Designing a Small Helical Binder for ChaB

How do you grip a protein surface where charged, polar and oily side chains sit close together? Covering a hydrophobic group is usually favorable, but covering a polar one strips away water, and the binder has to offer something in return. That is the problem posed by the helices of our target, the cation transport regulator ChaB from Cyanophyceae.

Here is the target sequence: MSQSQSSELSPEIKQLPEHAQQMFLAAFNSAKEDGMSEQAALSVGWNSLKDNYEQTNTGEWKLKPEDTNIHNKSVQSGGN

And here is our starting design, an 80-residue minibinder: SEEEEKELKRIARIIIRIAKRLAEIIKKKGSKDKKFIRLLRRFLKRQIKKAAEEFPNPELIEKLARLAWRIFRKALKEVQ

Computed backbone of the complex, before any changes:
């Protein structure tokens, strides 16, 4: 069984709220399962997360304000 | 181009796996935390949007979005 999770729990990831860690791991592990290197999968995880979170001046991660300008019809079909 | 289409198909596989992992989170945690559900939805929407912006292939993007949102919405229905 591949150990896709253990080497990527750096201090930076542990600073995230629990639900943000879950989203990071979802993206990271999905990329790893597709055969991406650990470094590439980490990049996928971080890029995927940063759309929703920003780092404060004290180093803490907080949820970005909601942005209602993203009403692109090609990506909205699923939920709202 | 053919190479761009192959790369988009790879990205689509990753996004579908993300949708499946988000669905698992929803099934495990339920839908009581509406803010968290909205965050998961925003996260998936952003993944699809990035793919659409980077690889403007409407036919493949529509198929990706349709499948990803079907997975996500099914999990929401199962826990409501």
């Amino acid at each position: 069984m591949s150990q896709s999770q253990s080497s990527e729990l750096s201090p930076e990831i542990k600073q995230l709220p629990e639900h943000a860690q879950q989203m990071f791991l979802a993206a990271f592990n999905s990329a790893k399962e597709d055969g991406m290197s650990e470094q590439a999968a980490l990049s996928v995880g971080w890029n995927s997360l940063k759309d929703n979170y920003e780092q404060t001046n004290t180093g803490e991660w907080k949820l970005k304000p909601e942005d209602t300008n993203i009403h692109n019809k090609s990506v909205q079909s699923g939920g709202n | 181009s053919e190479e761009e289409e192959k790369e988009l198909k790879r990205i689509a596989r990753i996004i579908i796996r993300i949708a499946k992992r988000l669905a698992e989170i929803i099934k495990k945690k339920g839908s009581k935390d509406k803010k968290f559900i909205r965050l998961l939805r925003r996260f998936l929407k952003r993944q699809i949007k990035k793919a659409a912006e980077e690889f403007p292939n409407p036919e493949l993007i529509e198929k990706l979005a349709r499948l990803a949102w079907r997975i996500f919405r099914k999990a929401l229905k199962e826990v409501q």

Every structure and binding outcome here comes from calculation, with no experiment behind it. At the outset, the binder's first helix lies along the target from Ala26 to Asp34, while its second meets target residues including His19, Met23, Ser48 and Asp51. Each trial makes one swap in the running best and is compared with it.

We begin with R17K, on the binder's first helix, where Arg17 rests against the target's Ser30, Glu33 and Asp34 and forms a salt bridge with Asp34. The variant outperforms the starting design in silico and becomes the running best. Lysine keeps those contacts and adds a backbone hydrogen bond with Ser30. Elsewhere, binder Arg13 settles against target Asp34 and binder Phe36 against target Gln22, while binder Leu40 leaves target Met23. The slimmer cation may let the helix seat more closely.

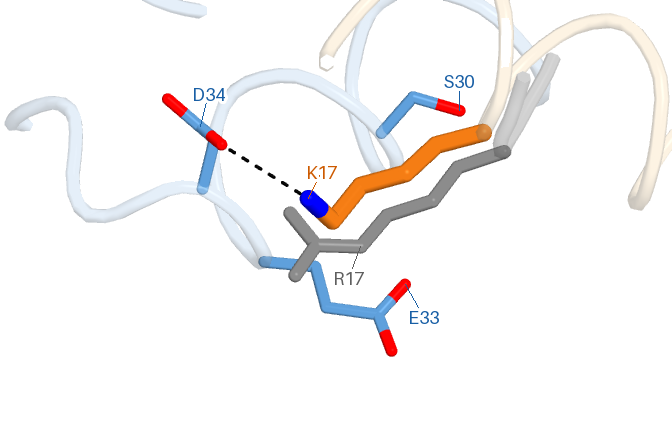
R17K beside target Ser30, Glu33 and Asp34, with the old side chain in gray, the new one in orange and the target's residues in blue. Here and below, any dashes link polar atoms that lie close in one sampled model; a bond that most other predictions lack is treated as absent in the text.

One turn along the helix comes R21D. The binder's Arg21 lies against target Ala26 and Asn29 and pairs its charge with Glu33. In silico, this swap underperforms by a wide margin, and the binder can no longer be placed reliably on the target. Aspartate is short and negative, so it probably gives up the salt bridge while bringing repulsion to an acidic patch.

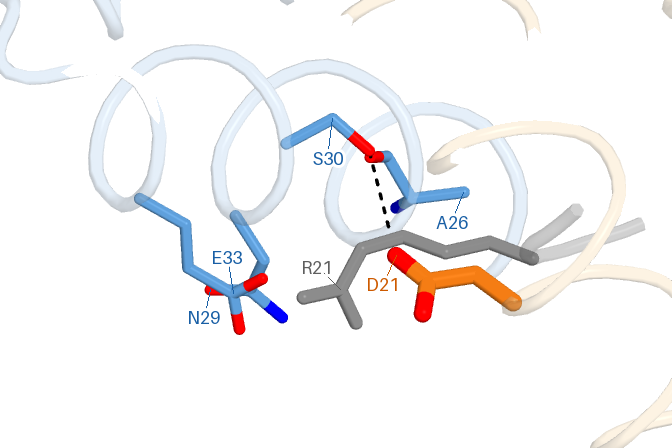
R21D with the target's Ala26, Asn29, Ser30 and Glu33.

Next is I18T, also on the first helix. Binder Ile18 touches target Ala27 and makes a backbone hydrogen bond with Ser30. The variant underperforms in silico. Threonine keeps both interactions, reaches target Ala26 and adds a hydrogen bond to Ser30. Binder Leu40 regains target Met23, but binder Arg13 and Lys17 lose their close fit with target Asp34, as does binder Phe36 with target Gln22. Perhaps the added hydrogen bond cannot repay the loss of hydrophobic bulk.

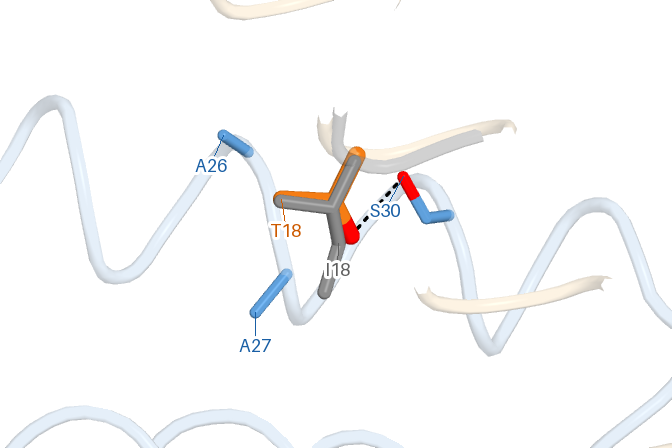
I18T with the target's Ala26, Ala27 and Ser30.

Now to the second helix and R46K. The binder's Arg46 leans on target Asp51 and donates a hydrogen bond to its backbone. Lysine outperforms arginine in silico, so the running best now carries R17K and R46K. Lys46 still touches Asp51, without the hydrogen bond in this model. Binder Lys29 gains a salt bridge to target Glu18, and binder Gln47 eases away from target Ser48. The benefit may come from a small adjustment across the whole interface.

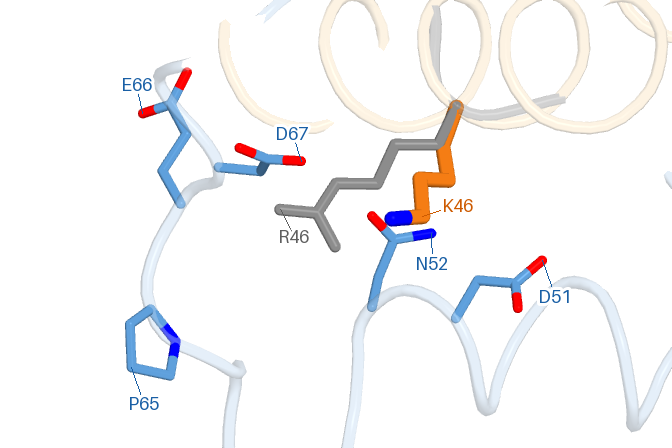
R46K with the target's Asp51, Asn52, Pro65, Glu66 and Asp67.

A turn earlier on that helix, we have R42L. Binder Arg42 hydrogen-bonds to target Asn52 and to the backbone of Lys64 and Pro65, while lying against Leu63 and Glu66. This design underperforms heavily in silico. Leucine retains only the Leu63 contact, although binder Leu39 picks up target His19, and binder Phe43 and Lys46 reach target Asn52. The likely cost is the hydrogen-bond network, since a hydrocarbon side chain has nothing to donate to the loop's carbonyls.

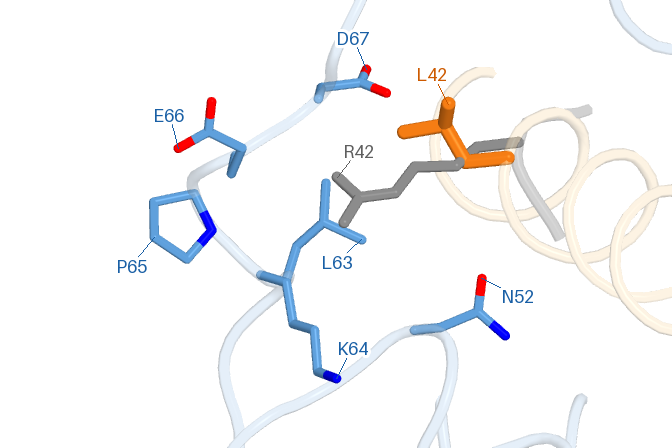
R42L with the target's Asn52 and the stretch from Leu63 to Asp67.

What about L39M? Leu39, on the binder's second helix, sits against the target's hydrophobic Met23 and Leu63. The swap underperforms badly in silico, leaving no trustworthy bound arrangement to inspect. Methionine is also hydrophobic, so oiliness alone seems insufficient here. Leucine's compact, branched shape may be what fits.

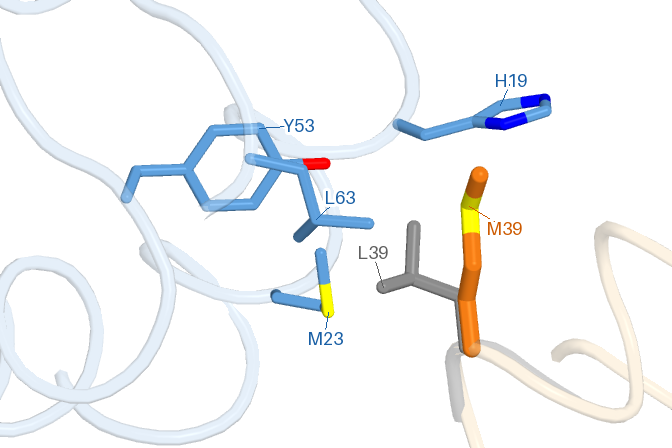
L39M, laid onto the earlier design's pose, with the target's His19, Met23, Tyr53 and Leu63.

R73Q takes us to the third helix, where binder Arg73 hydrogen-bonds to the backbone of target Ser77. The result is about level in silico, and the running best keeps arginine. Glutamine bonds to the backbone of target Gly78 instead. Trading one backbone partner for another near the end of the target's chain appears to matter little.

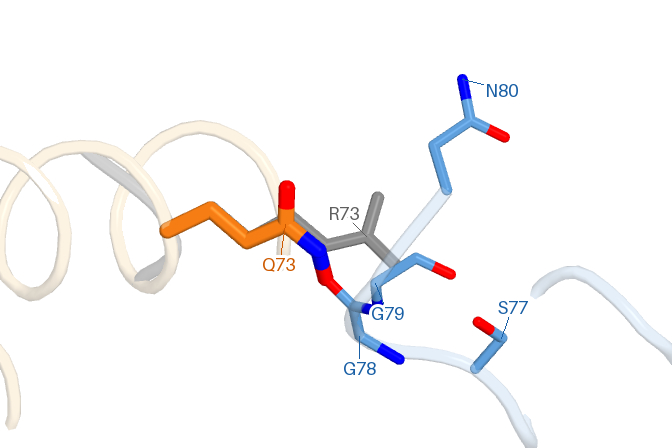
R73Q with the target's Ser77, Gly78, Gly79 and Asn80.

With K17R, the original residue returns to the first helix, now in the presence of R46K. Binder Lys17 has been touching target Ser30, Glu33 and Asp34, with a backbone hydrogen bond to Ser30 and a salt bridge to Asp34. The reversal underperforms in silico. Arginine bridges to both acids, yet the backbone bond disappears, binder Arg21 loses a hydrogen bond to target Ser30, and binder Arg13 fits less closely against target Asp34. Snug seating seems to count for more than an extra charge pair.

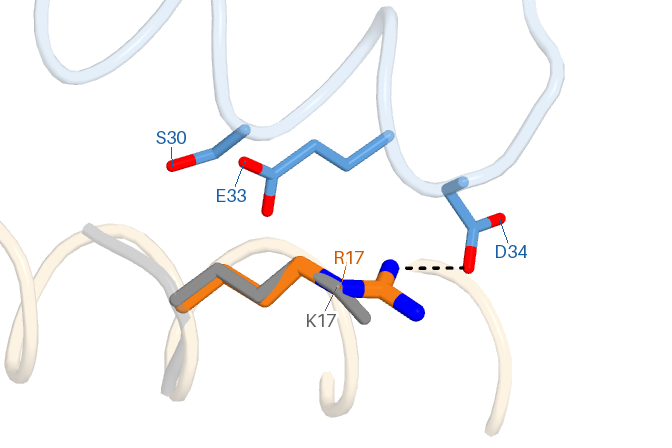
K17R with the target's Ser30, Glu33 and Asp34.

The swap F36Y adds a hydroxyl near the start of the second helix, where the ring of binder Phe36 meets target His19 and Gln22. Tyrosine underperforms phenylalanine in silico. It stays with His19 but loses Gln22. The hydroxyl may nudge the ring aside, or shed water without finding a partner.

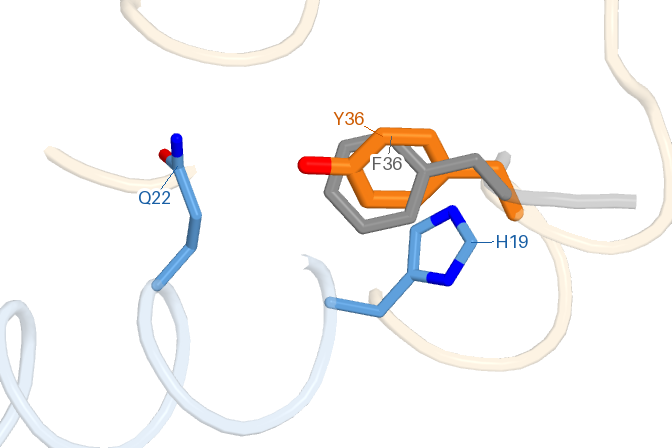
F36Y with the target's His19 and Gln22.

In the middle of the same helix comes F43A. The binder's Phe43 is in contact with target Met23 and Ser48. In silico the variant underperforms by a long way, and its position on the target becomes uncertain. Cutting the side chain back to a methyl group probably leaves a hollow beside Met23.

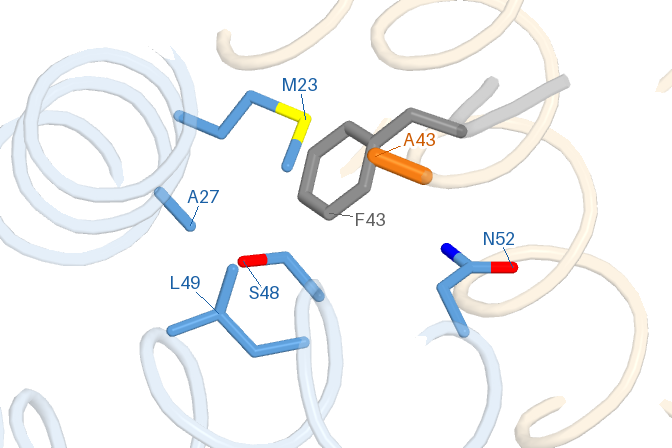
F43A with the target's Met23, Ala27, Ser48, Leu49 and Asn52.

Consider R10L, early in the first helix. In the running best, binder Arg10 only grazes target Asp34 and Met36. The swap underperforms sharply in silico. Leucine just brushes Asp34, and such faint contacts do not explain so large a change. Losing a positive charge near the target's acids is one possible cause.

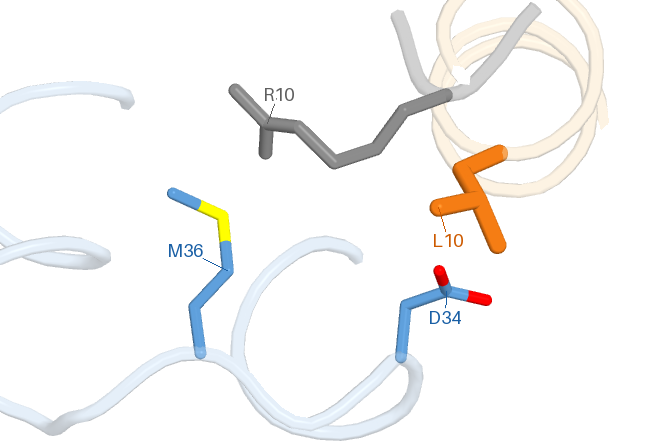
R10L with the target's Asp34 and Met36.

Farther along that helix, K17Y replaces the binder lysine that lies across target Ser30, Glu33 and Asp34, making its backbone bond with Ser30 and salt bridge with Asp34. Tyrosine greatly underperforms in silico, and no dependable complex emerges. Lysine and arginine both offer a positive charge on a flexible chain, whereas a rigid, neutral ring presumably neither fits here nor complements the acids.

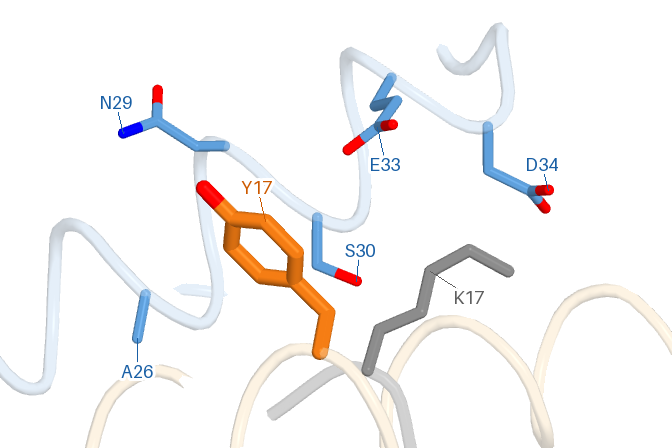
K17Y with the target's Ala26, Asn29, Ser30, Glu33 and Asp34.

Then we have L22R. Leu22, on the binder's first helix, makes only glancing contact with target Ala26. This variant underperforms severely in silico, with no convincing placement on the target. That light contact hardly accounts for it. Leucine might support the packing of the binder's own helices, or arginine might bring a charge into hydrophobic surroundings.

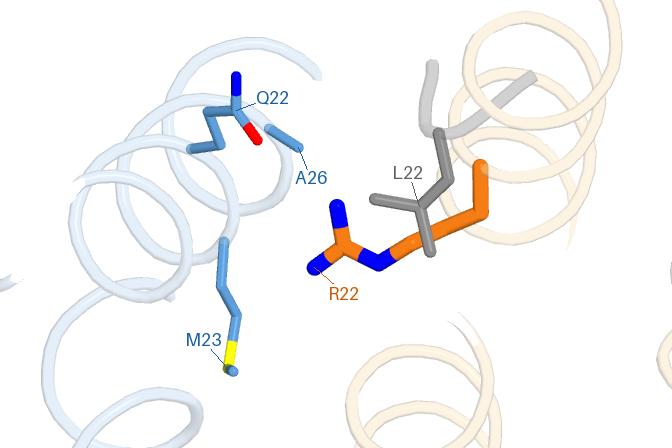
L22R with the target's Gln22, Met23 and Ala26.

Back on the second helix, F43M changes the binder phenylalanine that touches target Met23 and Ser48. It outperforms the running best in silico and is carried forward with R17K and R46K. Methionine keeps only the Met23 contact. Meanwhile, binder Ile14 reaches target Met36, and binder Arg42 releases the backbone of target Pro65. Taken with the alanine result, this suggests that the position needs hydrophobic bulk, and that a flexible chain supplies it more comfortably than a ring.

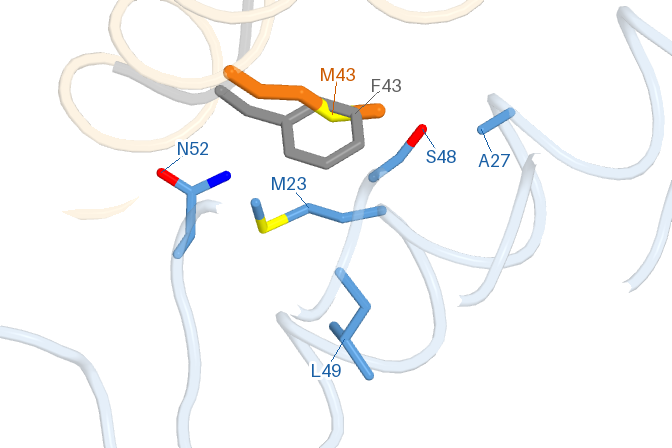
F43M with the target's Met23, Ala27, Ser48, Leu49 and Asn52.

I18Q revisits the binder's first-helix isoleucine, which still rests on target Ala27 and shares a backbone hydrogen bond with Ser30. Glutamine underperforms by a large margin in silico, and the binding geometry is left unresolved. Threonine and glutamine both introduce polarity opposite the methyl group of Ala27, which probably suits a hydrocarbon partner. Glutamine's extra length may compound the mismatch.

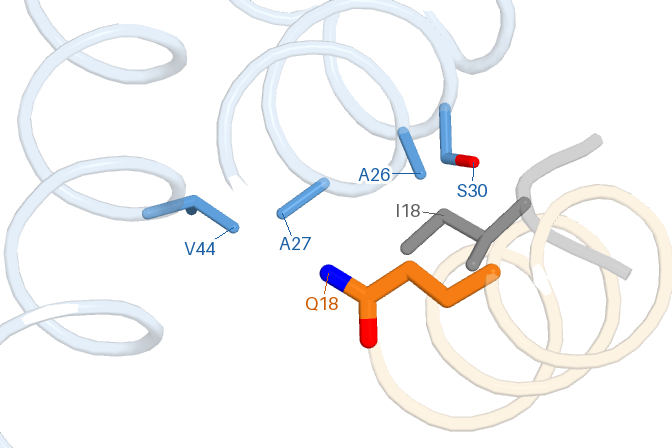
I18Q with the target's Ala26, Ala27, Ser30 and Val44.

The swap K49R concerns a lysine on the binder's second helix that has no persistent contact with the target. The two designs roughly tie in silico, so lysine stays. Arginine finds no lasting partner either, and exchanging like charges at such a position plausibly changes little.

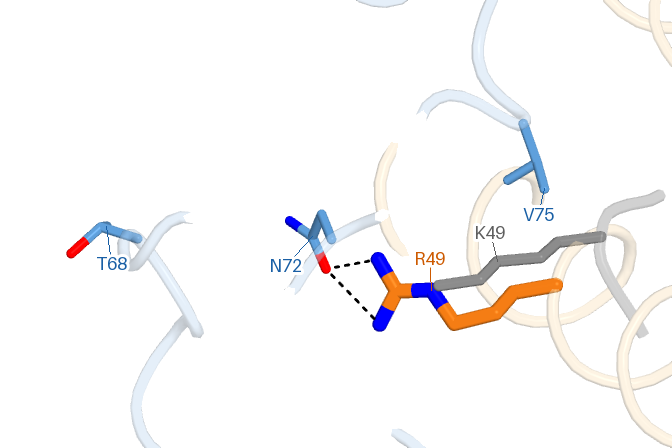
K49R with the target's Thr68, Asn72 and Val75.

Next door is K50I. Binder Lys50 lies against target Asp51 and forms a salt bridge with it. In silico, isoleucine underperforms steeply, and the binder has no well-defined position on the target. A branched hydrocarbon cannot pair with a carboxylate, so the swap likely removes an electrostatic anchor for the second helix.

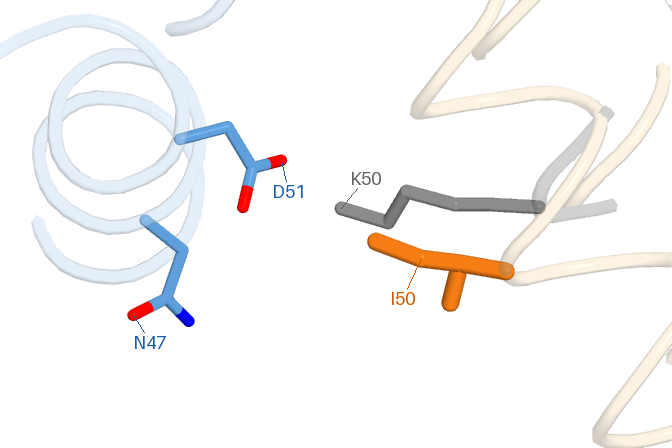
K50I with the target's Asn47 and Asp51.

The best design overall therefore carries R17K, R46K and F43M. It far outperforms the starting design in silico, and its interface is predicted with confidence.

Here is its sequence: SEEEEKELKRIARIIIKIAKRLAEIIKKKGSKDKKFIRLLRRMLKKQIKKAAEEFPNPELIEKLARLAWRIFRKALKEVQ

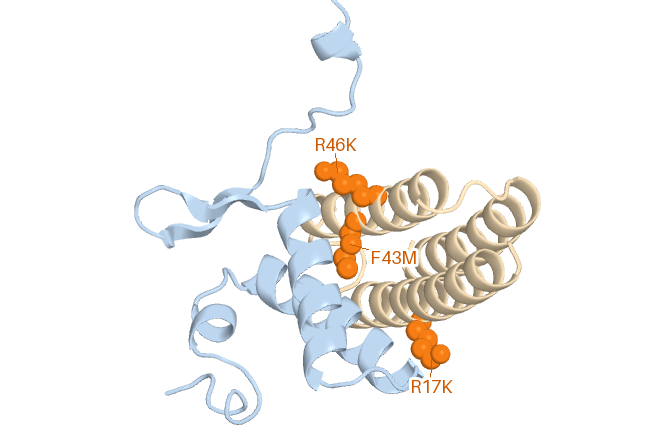
The whole final complex, with the target in pale blue, the binder in pale orange and the side chains that differ from the start as orange spheres.

So what does ChaB want from a binder? The predictions favor a closely fitted hydrophobic center bordered by positive charges. In that center, binder Ile18 covers target Ala27, binder Leu39 meets target Met23, Tyr53 and Leu63, and binder Met43 joins it against Met23. Leucine is preferred to methionine at binder position 39, and methionine to phenylalanine at 43. On either side, binder Ile14 reaches target Ala31 and Met36, and the plain ring of binder Phe36 spans target His19 and Gln22.

Around that center, the predictions favor cations facing the target's acids. Binder Arg13, Lys17 and Arg21 serve target Glu33 and Asp34, binder Lys29 pairs with target Glu18, and binder Lys46 and Lys50 meet target Asp51. Lysine is favored over arginine at binder positions 17 and 46, while arginine at 42 supplies hydrogen bonds to target Asn52 and the Lys64 backbone, plus a salt bridge to Glu66.

The same predictions argue against removing the binder's positive charge at 10, 17, 21, 42 or 50, adding polarity at 18, 22 or 36, or shrinking 43 to alanine. Even binder Arg10 and Leu22, which scarcely reach the target, appear worth keeping. Judge each side chain by how it fits among its neighbors, because an extra hydrogen bond or salt bridge does not always improve predicted binding.